# Substitutions in a nanobody designed against a Rhodobacterales monooxygenase

The target, an antibiotic biosynthesis monooxygenase from Rhodobacterales (possibly a single domain of it): MYARITRYQIKSGHIDAAKAQAEAMKADIMALPGIKRFVNAIRDDGSGYIVTLVSSQAEAEASLPRVREIWGKMAEHLDGMPTPEGFDVVAQWENT

The starting nanobody: QVQLQESGGGLVQAGGSLRLSCAASRSTDDFLMMNWYRQPPGMQRELVATIAAGGSTNYADSVKGRFTISRDRARNTVYLQMNSLKPEDTGVYYCNAWVFADGTVDLEDYWGQGTQVTVSS

This is the structural model for those sequences.
Amino acid sequence: MYARITRYQIKSGHIDAAKAQAEAMKADIMALPGIKRFVNAIRDDGSGYIVTLVSSQAEAEASLPRVREIWGKMAEHLDGMPTPEGFDVVAQWENT
Amino acid sequence: QVQLQESGGGLVQAGGSLRLSCAASRSTDDFLMMNWYRQPPGMQRELVATIAAGGSTNYADSVKGRFTISRDRARNTVYLQMNSLKPEDTGVYYCNAWVFADGTVDLEDYWGQGTQVTVSS
């Protein structure tokens, strides 16, 4: 299990539009190779994190052209560069 | 690596026009965003205009309706058309790009050397 964790900042006044655009891309995001989970958390000031869990690093890398296109559609809402980082997932727990 | 080169700065009378160019050393297909900043004399650098990969534009309030950012993909060049120039538009104008590093979603930040714009009254 591999994680891509991305810190971002949304432009002032763009939070609702950014949420709507991200919702519109749900099918494209959830069709990414090996994707298991997508969590997008944001504060009122537009700062936030995306956690994307993928079956393997190889599948996460295979999705990069599509991930670039997804960021291209979000670019107008961004204030500053998003900063993605890669991690090995050492624990994932869930209550149901 | 990406090199950005600005041109088109100079001296112009108030009410005049200039067009700045920012030429990239390679295709801009991997660019997430291209930006124009300016640094007025004795002040901090400020964002002026942005053009996103999808073509959406955004402008600082002080330049809205007077400045237009545009992109020529065939020439790997971004332009800033500056109309109705005012003395307060004087400063060094910098081109900036956010570029995907090869084979990744990591972004890299590239800057040009700047071009001087001087607006006389």

Residues were numbered sequentially along each chain, without an antibody numbering scheme. The site comprised a target helix carrying Leu64, Val67, Arg68, Trp71, Ala75 and Glu76, followed by a nonpolar stretch containing Gly80, Met81, Pro82 and Pro84. The binder's CDR1 and CDR2 loops met the helix, while CDR3 spanned both regions.

All structures and outcomes were computed, and none was confirmed by experiment. Each variant was built from and compared with the reference, the best design up to that point.

## 1. N58D and D102E

Binder residues Asn58 (CDR2) and Asp102 (CDR3) grazed target Lys11 and Arg68, respectively. With N58D and D102E, the predicted interaction was essentially unaffected, and the starting design remained the reference. Asp58 formed a salt bridge with Lys11, while Glu102 stayed marginal. An exposed ion pair may do little more than repay the cost of displacing water.

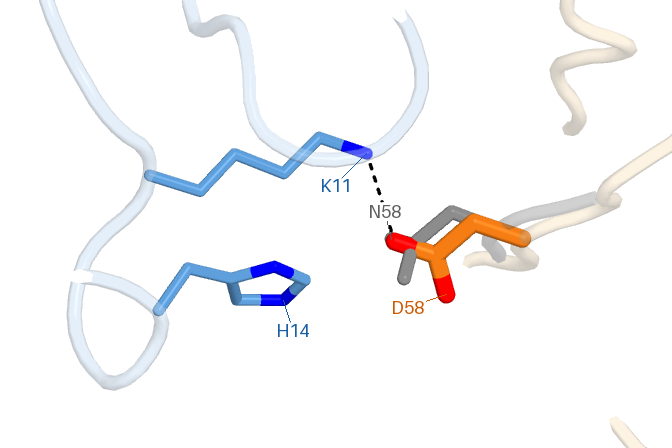
N58D near target Lys11 and His14, with the old side chain in gray, the new one in orange and target residues in blue. Here and below, any dashes link polar atoms that lie close in one sampled model; the text goes by what most predictions agree on, which may be fewer bonds.

## 2. M33I and L107F

M33I altered a CDR1 residue resting on target Ala75, and L107F a CDR3 residue lying against target Met81 and Pro82. The variant was predicted to be a far poorer binder and was discarded. No reliable binding arrangement emerged. Both replacements were hydrophobic, so shape was the likelier problem: isoleucine branches close to the backbone, and phenylalanine carries a rigid ring.

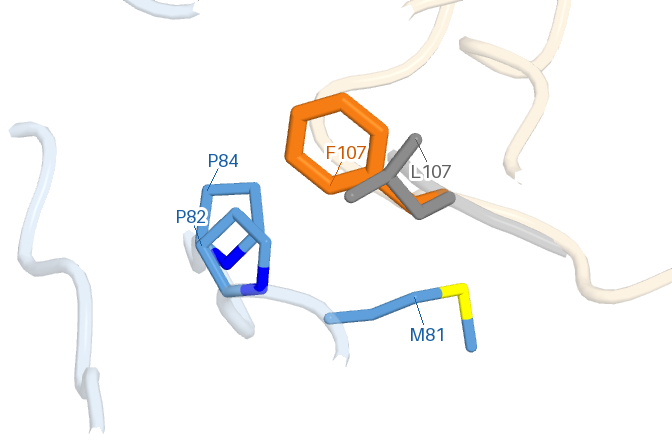
L107F beside target Met81, Pro82 and Pro84.

## 3. L32A and D109N

Binder Leu32 packed against target Trp71 and Ala75, and binder Asp109 against Met81. After L32A and D109N, the target was expected to associate with the nanobody far less readily, and neither substitution was kept. The binder's position became uncertain. Alanine probably left too little side chain to cover Trp71, although the lost charge at 109 could also have mattered.

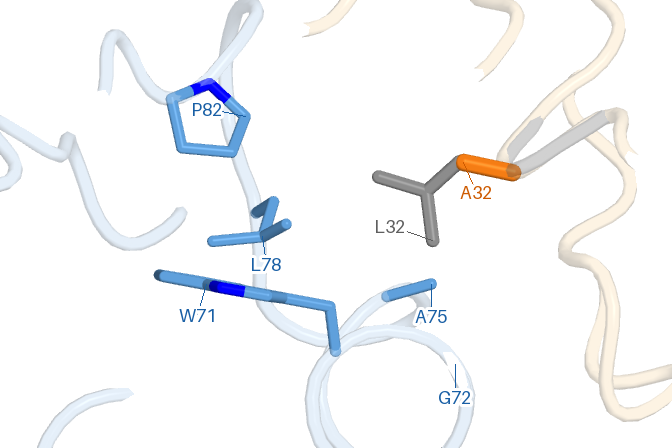
L32A, overlaid on the reference pose, near target Trp71 and Ala75.

## 4. W98Y and V105L

These substitutions affected binder Trp98, which covered target Gly80 and Met81, and binder Val105, which sat among Leu64, Val67 and Pro84. In the calculation, the variant behaved as a severely compromised binder and was dropped. It could not be placed dependably on the target. Tyrosine offers less surface than tryptophan, and leucine needs more room than valine, so either may have spoiled a close fit.

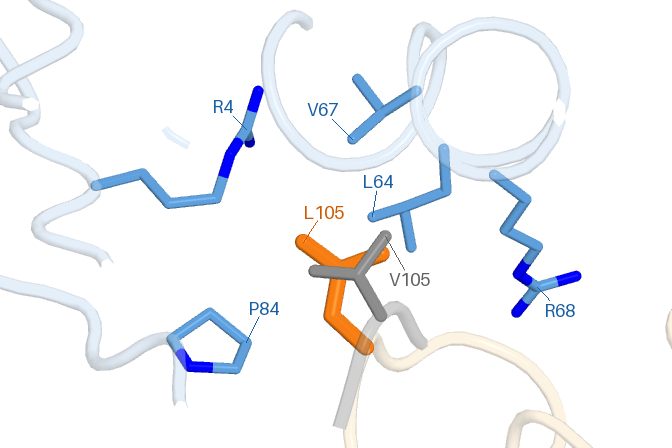
V105L among target Leu64, Val67 and Pro84.

## 5. L107Y and D109S

Binder Leu107 and Asp109 both contacted target Met81, with Leu107 also reaching Pro82. L107Y with D109S was estimated to diminish binding greatly, so the reference stood. No trustworthy complex was obtained. A second aromatic ring at 107 had fared poorly, suggesting crowding, but the shorter, neutral Ser109 was an equally open explanation.

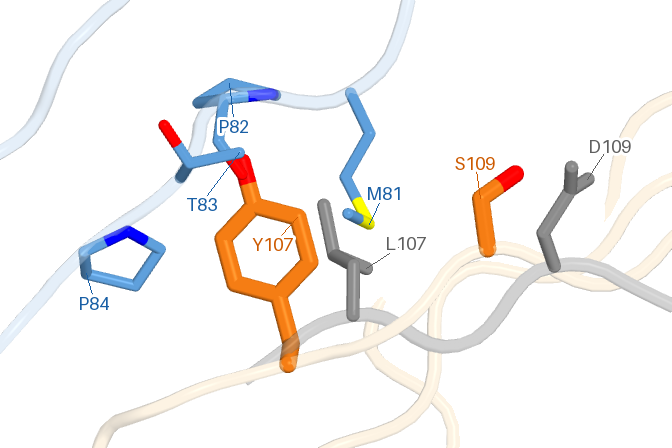
L107Y and D109S near target Met81 and Pro82.

## 6. A52L and S56R

In CDR2, binder Ala52 touched target Ala75, while Ser56 packed against Glu76 and hydrogen-bonded to it. According to the prediction, A52L with S56R severely impaired recognition of the target, and both were abandoned. The binding mode was unresolved. Although arginine could in principle pair with Glu76, two enlarged side chains may have prevented CDR2 from approaching the helix closely.

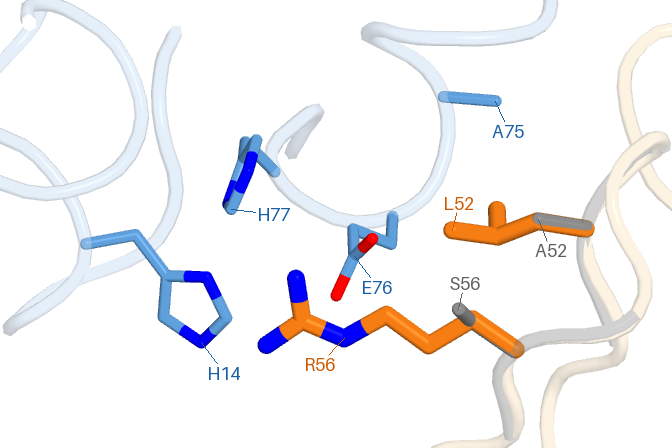
A52L and S56R, overlaid on the reference pose, near target Ala75 and Glu76.

## 7. L32R and G103I

L32R replaced the binder leucine on target Trp71 and Ala75, and G103I a CDR3 glycine at the fringe of Leu64 and Arg68. The modelled interaction suffered greatly, and the reference was unchanged. No convincing pose remained. Arginine, like alanine before it, may have been a poor substitute on this nonpolar patch, and branched isoleucine may have strained CDR3.

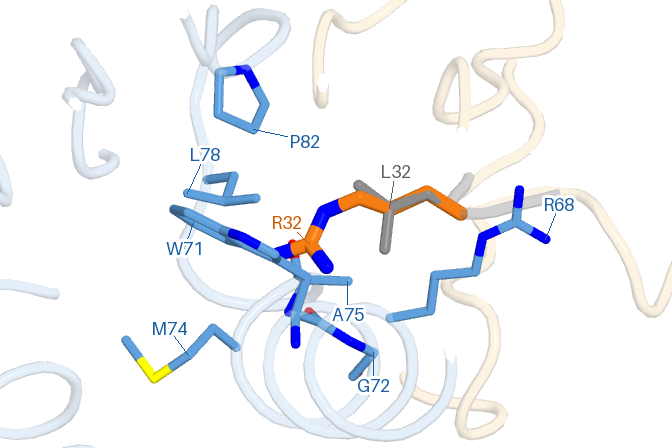
L32R, overlaid on the reference pose, near target Arg68, Trp71 and Ala75.

## 8. A101Q and T104S

Binder Ala101 and Thr104 each made a backbone hydrogen bond to target Arg68. The A101Q and T104S variant was predicted to be a better binder and became the reference. Gln101 and Ser104 preserved both bonds, so the contacts did not explain the gain. The loop may have adopted its binding shape more easily, but neither substitution could be credited alone.

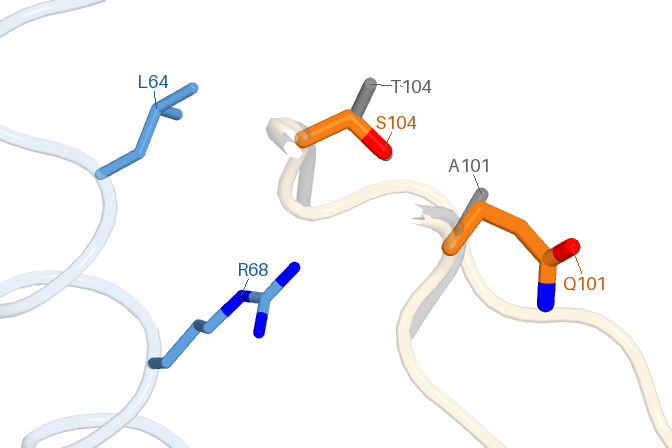
A101Q and T104S near target Leu64 and Arg68.

## 9. G103R and S104T

G103R enlarged the binder glycine bordering target Leu64 and Arg68, while S104T reverted the serine whose backbone bonded to Arg68. The variant was expected to associate less readily than the reference and was set aside.

The pose shifted: Thr104 lost the Arg68 bond and only skimmed Leu64, while Arg103 brushed Glu61 and Leu64. Binder Leu32 and Ala52 left target Ala75, and Ser56 no longer packed on Glu76. New contacts, from binder Asp29 to Arg68, Ala52 to Gly72 and Asn58 to Glu76, apparently did not compensate. Since threonine had supported the bond in the starting design, Arg103 was the likelier cause of the shift.

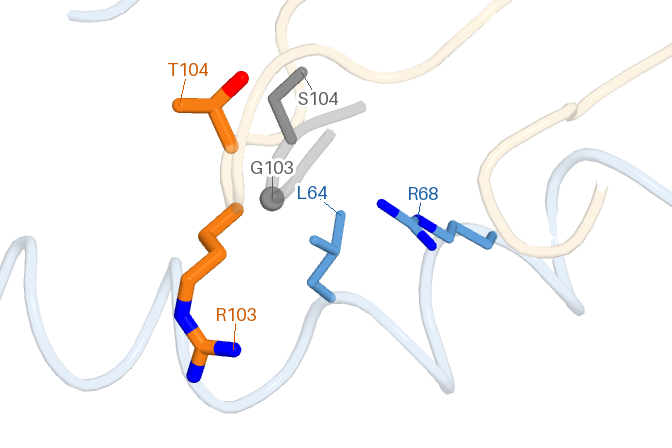
G103R and S104T near target Leu64 and Arg68.

## 10. S104P, V105I and D109K

Three binder residues changed: Ser104, bonded to target Arg68; Val105, nestled among Leu64, Val67 and Pro84; and Asp109, against Met81. The variant behaved computationally as a much weaker binder and was not retained.

In a displaced pose, Pro104 only grazed Glu61 and Ile105 only grazed Pro84, though Lys109 still packed on Met81. Binder Phe100 gained contact with Trp71 and Asp102 formed a salt bridge with Arg68, but Ser56 lost its hydrogen bond to Glu76. Proline's backbone restriction or isoleucine's extra bulk plausibly dislodged CDR3.

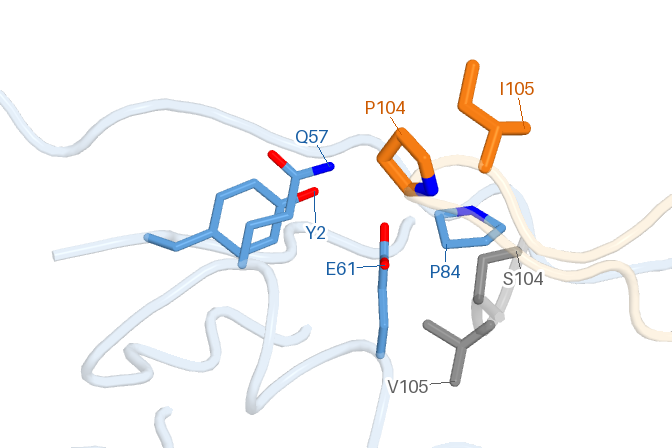
S104P and V105I near target Glu61 and Pro84, with the earlier binder overlaid on the variant's pose.

## 11. D30W and L107M

Binder Asp30 formed a salt bridge with target Arg68, and Leu107 lay on Met81 and Pro82. D30W with L107M was estimated to reduce binding, and the reference was kept. Trp30 packed on Arg68, and Met107 retained both of leucine's partners. Losing the salt bridge was the most visible cost, although the more flexible methionine may have contributed.

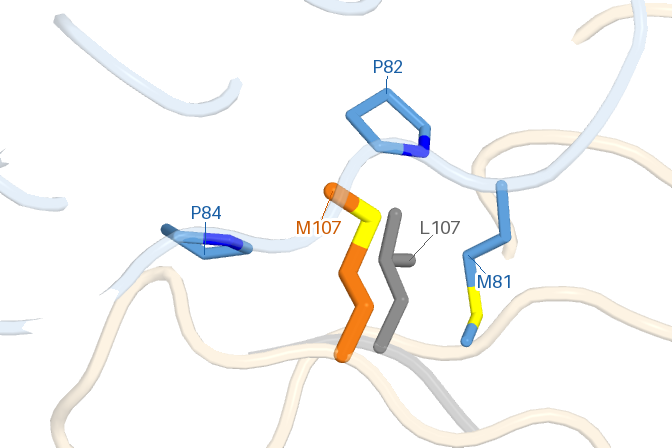
L107M beside target Met81, Pro82 and Pro84.

## 12. F100S, S104G and L107K

Binder Phe100 lay against target Arg68, Ser104 bonded to the same arginine, and Leu107 covered Met81 and Pro82. Their replacement by serine, glycine and lysine was predicted to impair recognition severely and was not pursued. The complex had no dependable geometry. Removing a ring, loosening the backbone and placing charge on a nonpolar surface could each have been responsible.

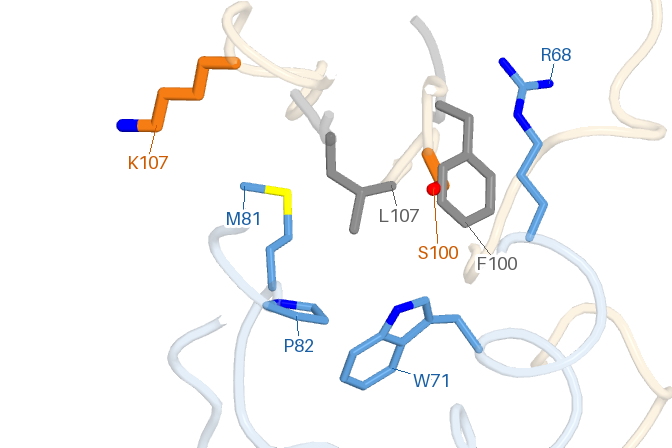
F100S and L107K, overlaid on the reference pose, near target Arg68, Met81 and Pro82.

## 13. W98Y and V105I

W98Y again replaced the binder tryptophan over target Gly80 and Met81, now with V105I at the position facing Leu64, Val67 and Pro84. The computed interaction deteriorated sharply, leaving the reference in place. No credible placement was found. Every enlargement of Val105 had accompanied a large loss, consistent with a tight site, but none had been examined separately.

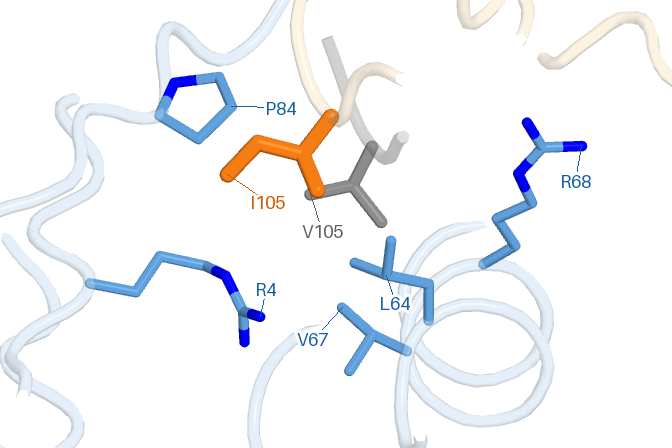
V105I, overlaid on the reference pose, among target Leu64, Val67 and Pro84.

## 14. S104T and L107F

This variant combined S104T, at the binder's backbone link to target Arg68, with L107F, facing Met81 and Pro82. It was predicted to be a much poorer binder and was discarded. Its orientation was undetermined. Because earlier designs containing Thr104 had adopted defined poses, suspicion fell mainly on the ring at 107.

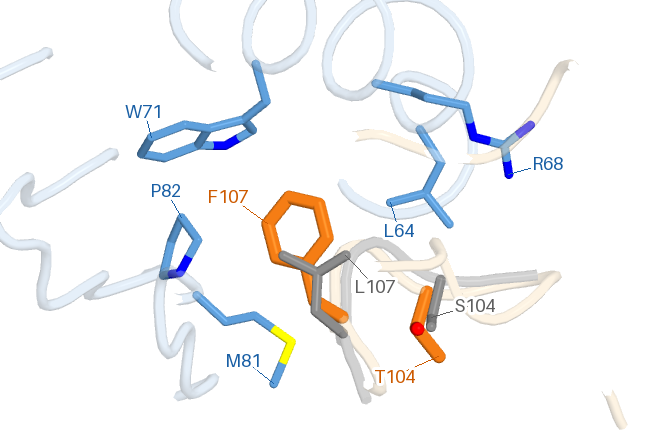
S104T and L107F near target Arg68, Met81 and Pro82.

## 15. G54L, G103N and E108K

These substitutions concerned peripheral binder residues: Gly54 skimmed target Gly72, Gly103 bordered Leu64 and Arg68, and Glu108 brushed Met81. The variant was expected to associate more readily and became the reference. Leu54 packed against Gly72 and Lys73, while Asn103 and Lys108 remained marginal. Leucine could cover the helix surface left open by Gly72 and the nonpolar stem of Lys73, a plausible source of the gain, though its contribution was not isolated.

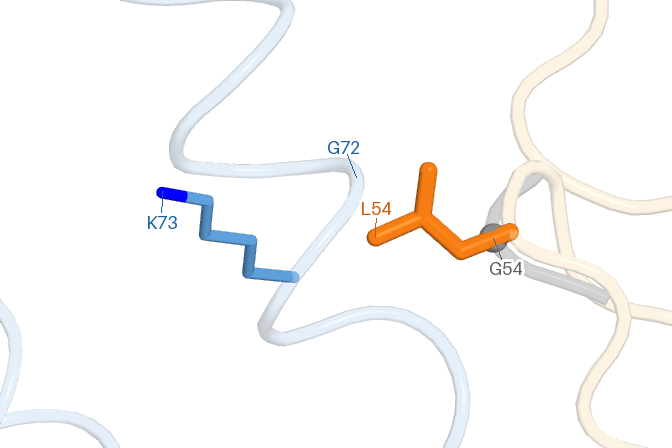
G54L beside target Gly72 and Lys73.

## 16. M34V and D106K

Binder Met34 had no persistent target contact, and Asp106 only grazed target Pro84. With M34V and D106K, the nanobody behaved in the calculation as an improved binder, and it became the reference. Neither position gained contacts, so the interface offered no direct explanation. Altered support for CDR1 or a change in overall charge was conceivable.

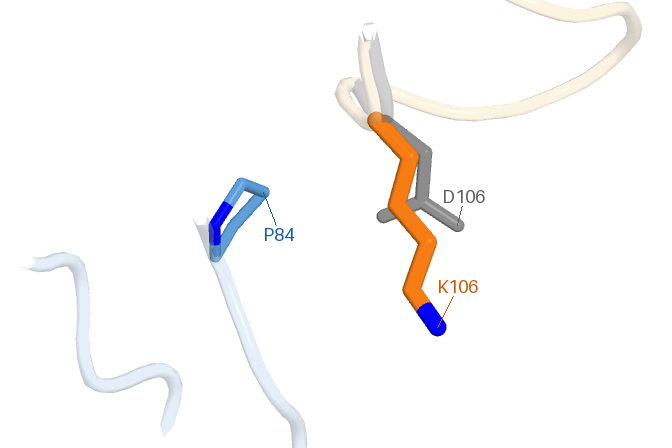
D106K near target Pro84.

## 17. M33V, K106A and L107G

Binder Met33 rested on target Ala75, Lys106 bordered Pro84, and Leu107 covered Met81 and Pro82. M33V, K106A and L107G together were estimated to weaken binding greatly, and none was kept. No reliable pose emerged. Glycine removed the packing side chain at 107 entirely, while valine, like isoleucine earlier, may have lacked methionine's reach at 33.

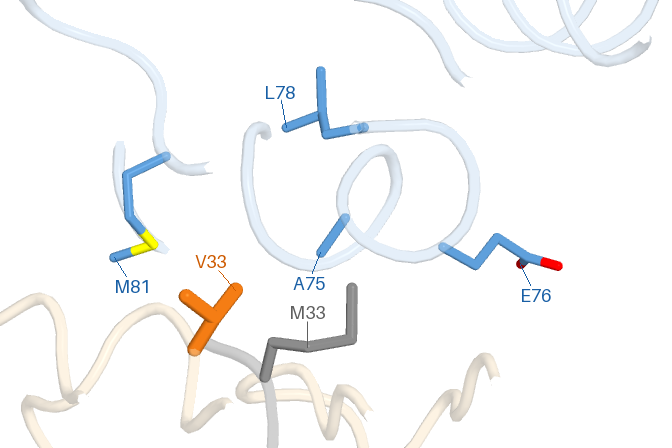
M33V near target Ala75, Glu76, Leu78 and Met81.

## 18. A53D and L107V

Binder Ala53 lightly touched target Gly72, and Leu107 lay against Met81 and Pro82. A53D with L107V was predicted to impair recognition, and the reference stood. Asp53 remained marginal, Val107 kept both partners, and binder Leu32 additionally reached Pro82. Valine may have filled the space less completely, or aspartate may have lost hydration without finding a charged partner.

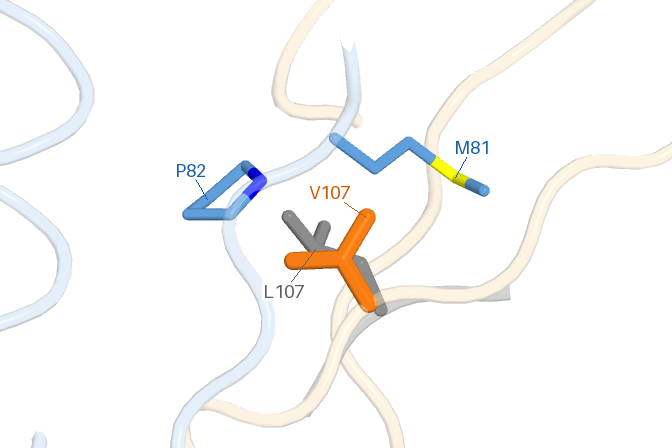
L107V beside target Met81 and Pro82.

## The final design and the target's preferences

Variant 16 was the best design, with a confidently modelled interface and far better predicted binding than the start. It carried M34V, G54L, A101Q, G103N, T104S, D106K and E108K.

Its sequence: QVQLQESGGGLVQAGGSLRLSCAASRSTDDFLMVNWYRQPPGMQRELVATIAALGSTNYADSVKGRFTISRDRARNTVYLQMNSLKPEDTGVYYCNAWVFQDNSVKLKDYWGQGTQVTVSS

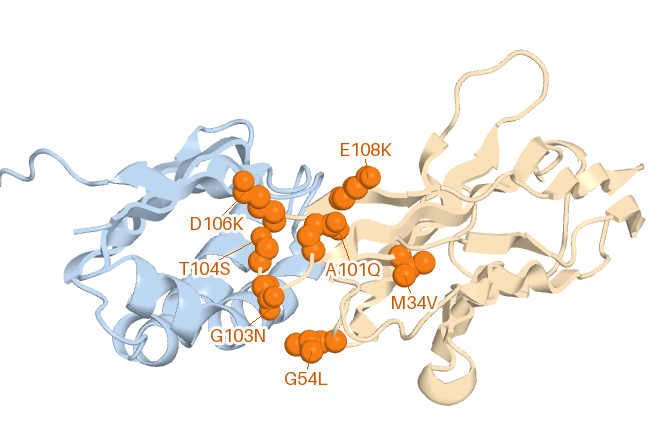
The final complex, with the target in pale blue, the binder in pale orange and side chains differing from the start as orange spheres.

Because substitutions were always combined, preferences at individual positions remained inferences. The predictions favored surrounding target Arg68 with an acid at binder position 30, an aromatic ring at 100 and backbone hydrogen bonds from Gln101 and Ser104. Further along the helix, they favored hydrophobic Leu32 on target Trp71 and Ala75, Met33 and small Ala52 on Ala75, Leu54 over Gly72 and Lys73, and a short hydrogen-bonding serine at 56 for Glu76.

The adjoining nonpolar surface was best served by binder Trp98 over target Leu78, Gly80 and Met81, compact Val105 among Leu64, Val67 and Pro84, and Leu107 on Met81 and Pro82, with Asp109 alongside. Shape appeared to matter as much as hydrophobicity, since every variant that replaced Leu107 fared worse.

Overall, the predictions favored preserving these packing residues and varying the periphery. They argued against aromatic, charged or truncated residues at 107, enlargement at 105 or jointly at 52 and 56, bulky isoleucine or arginine at 103, and proline at 104.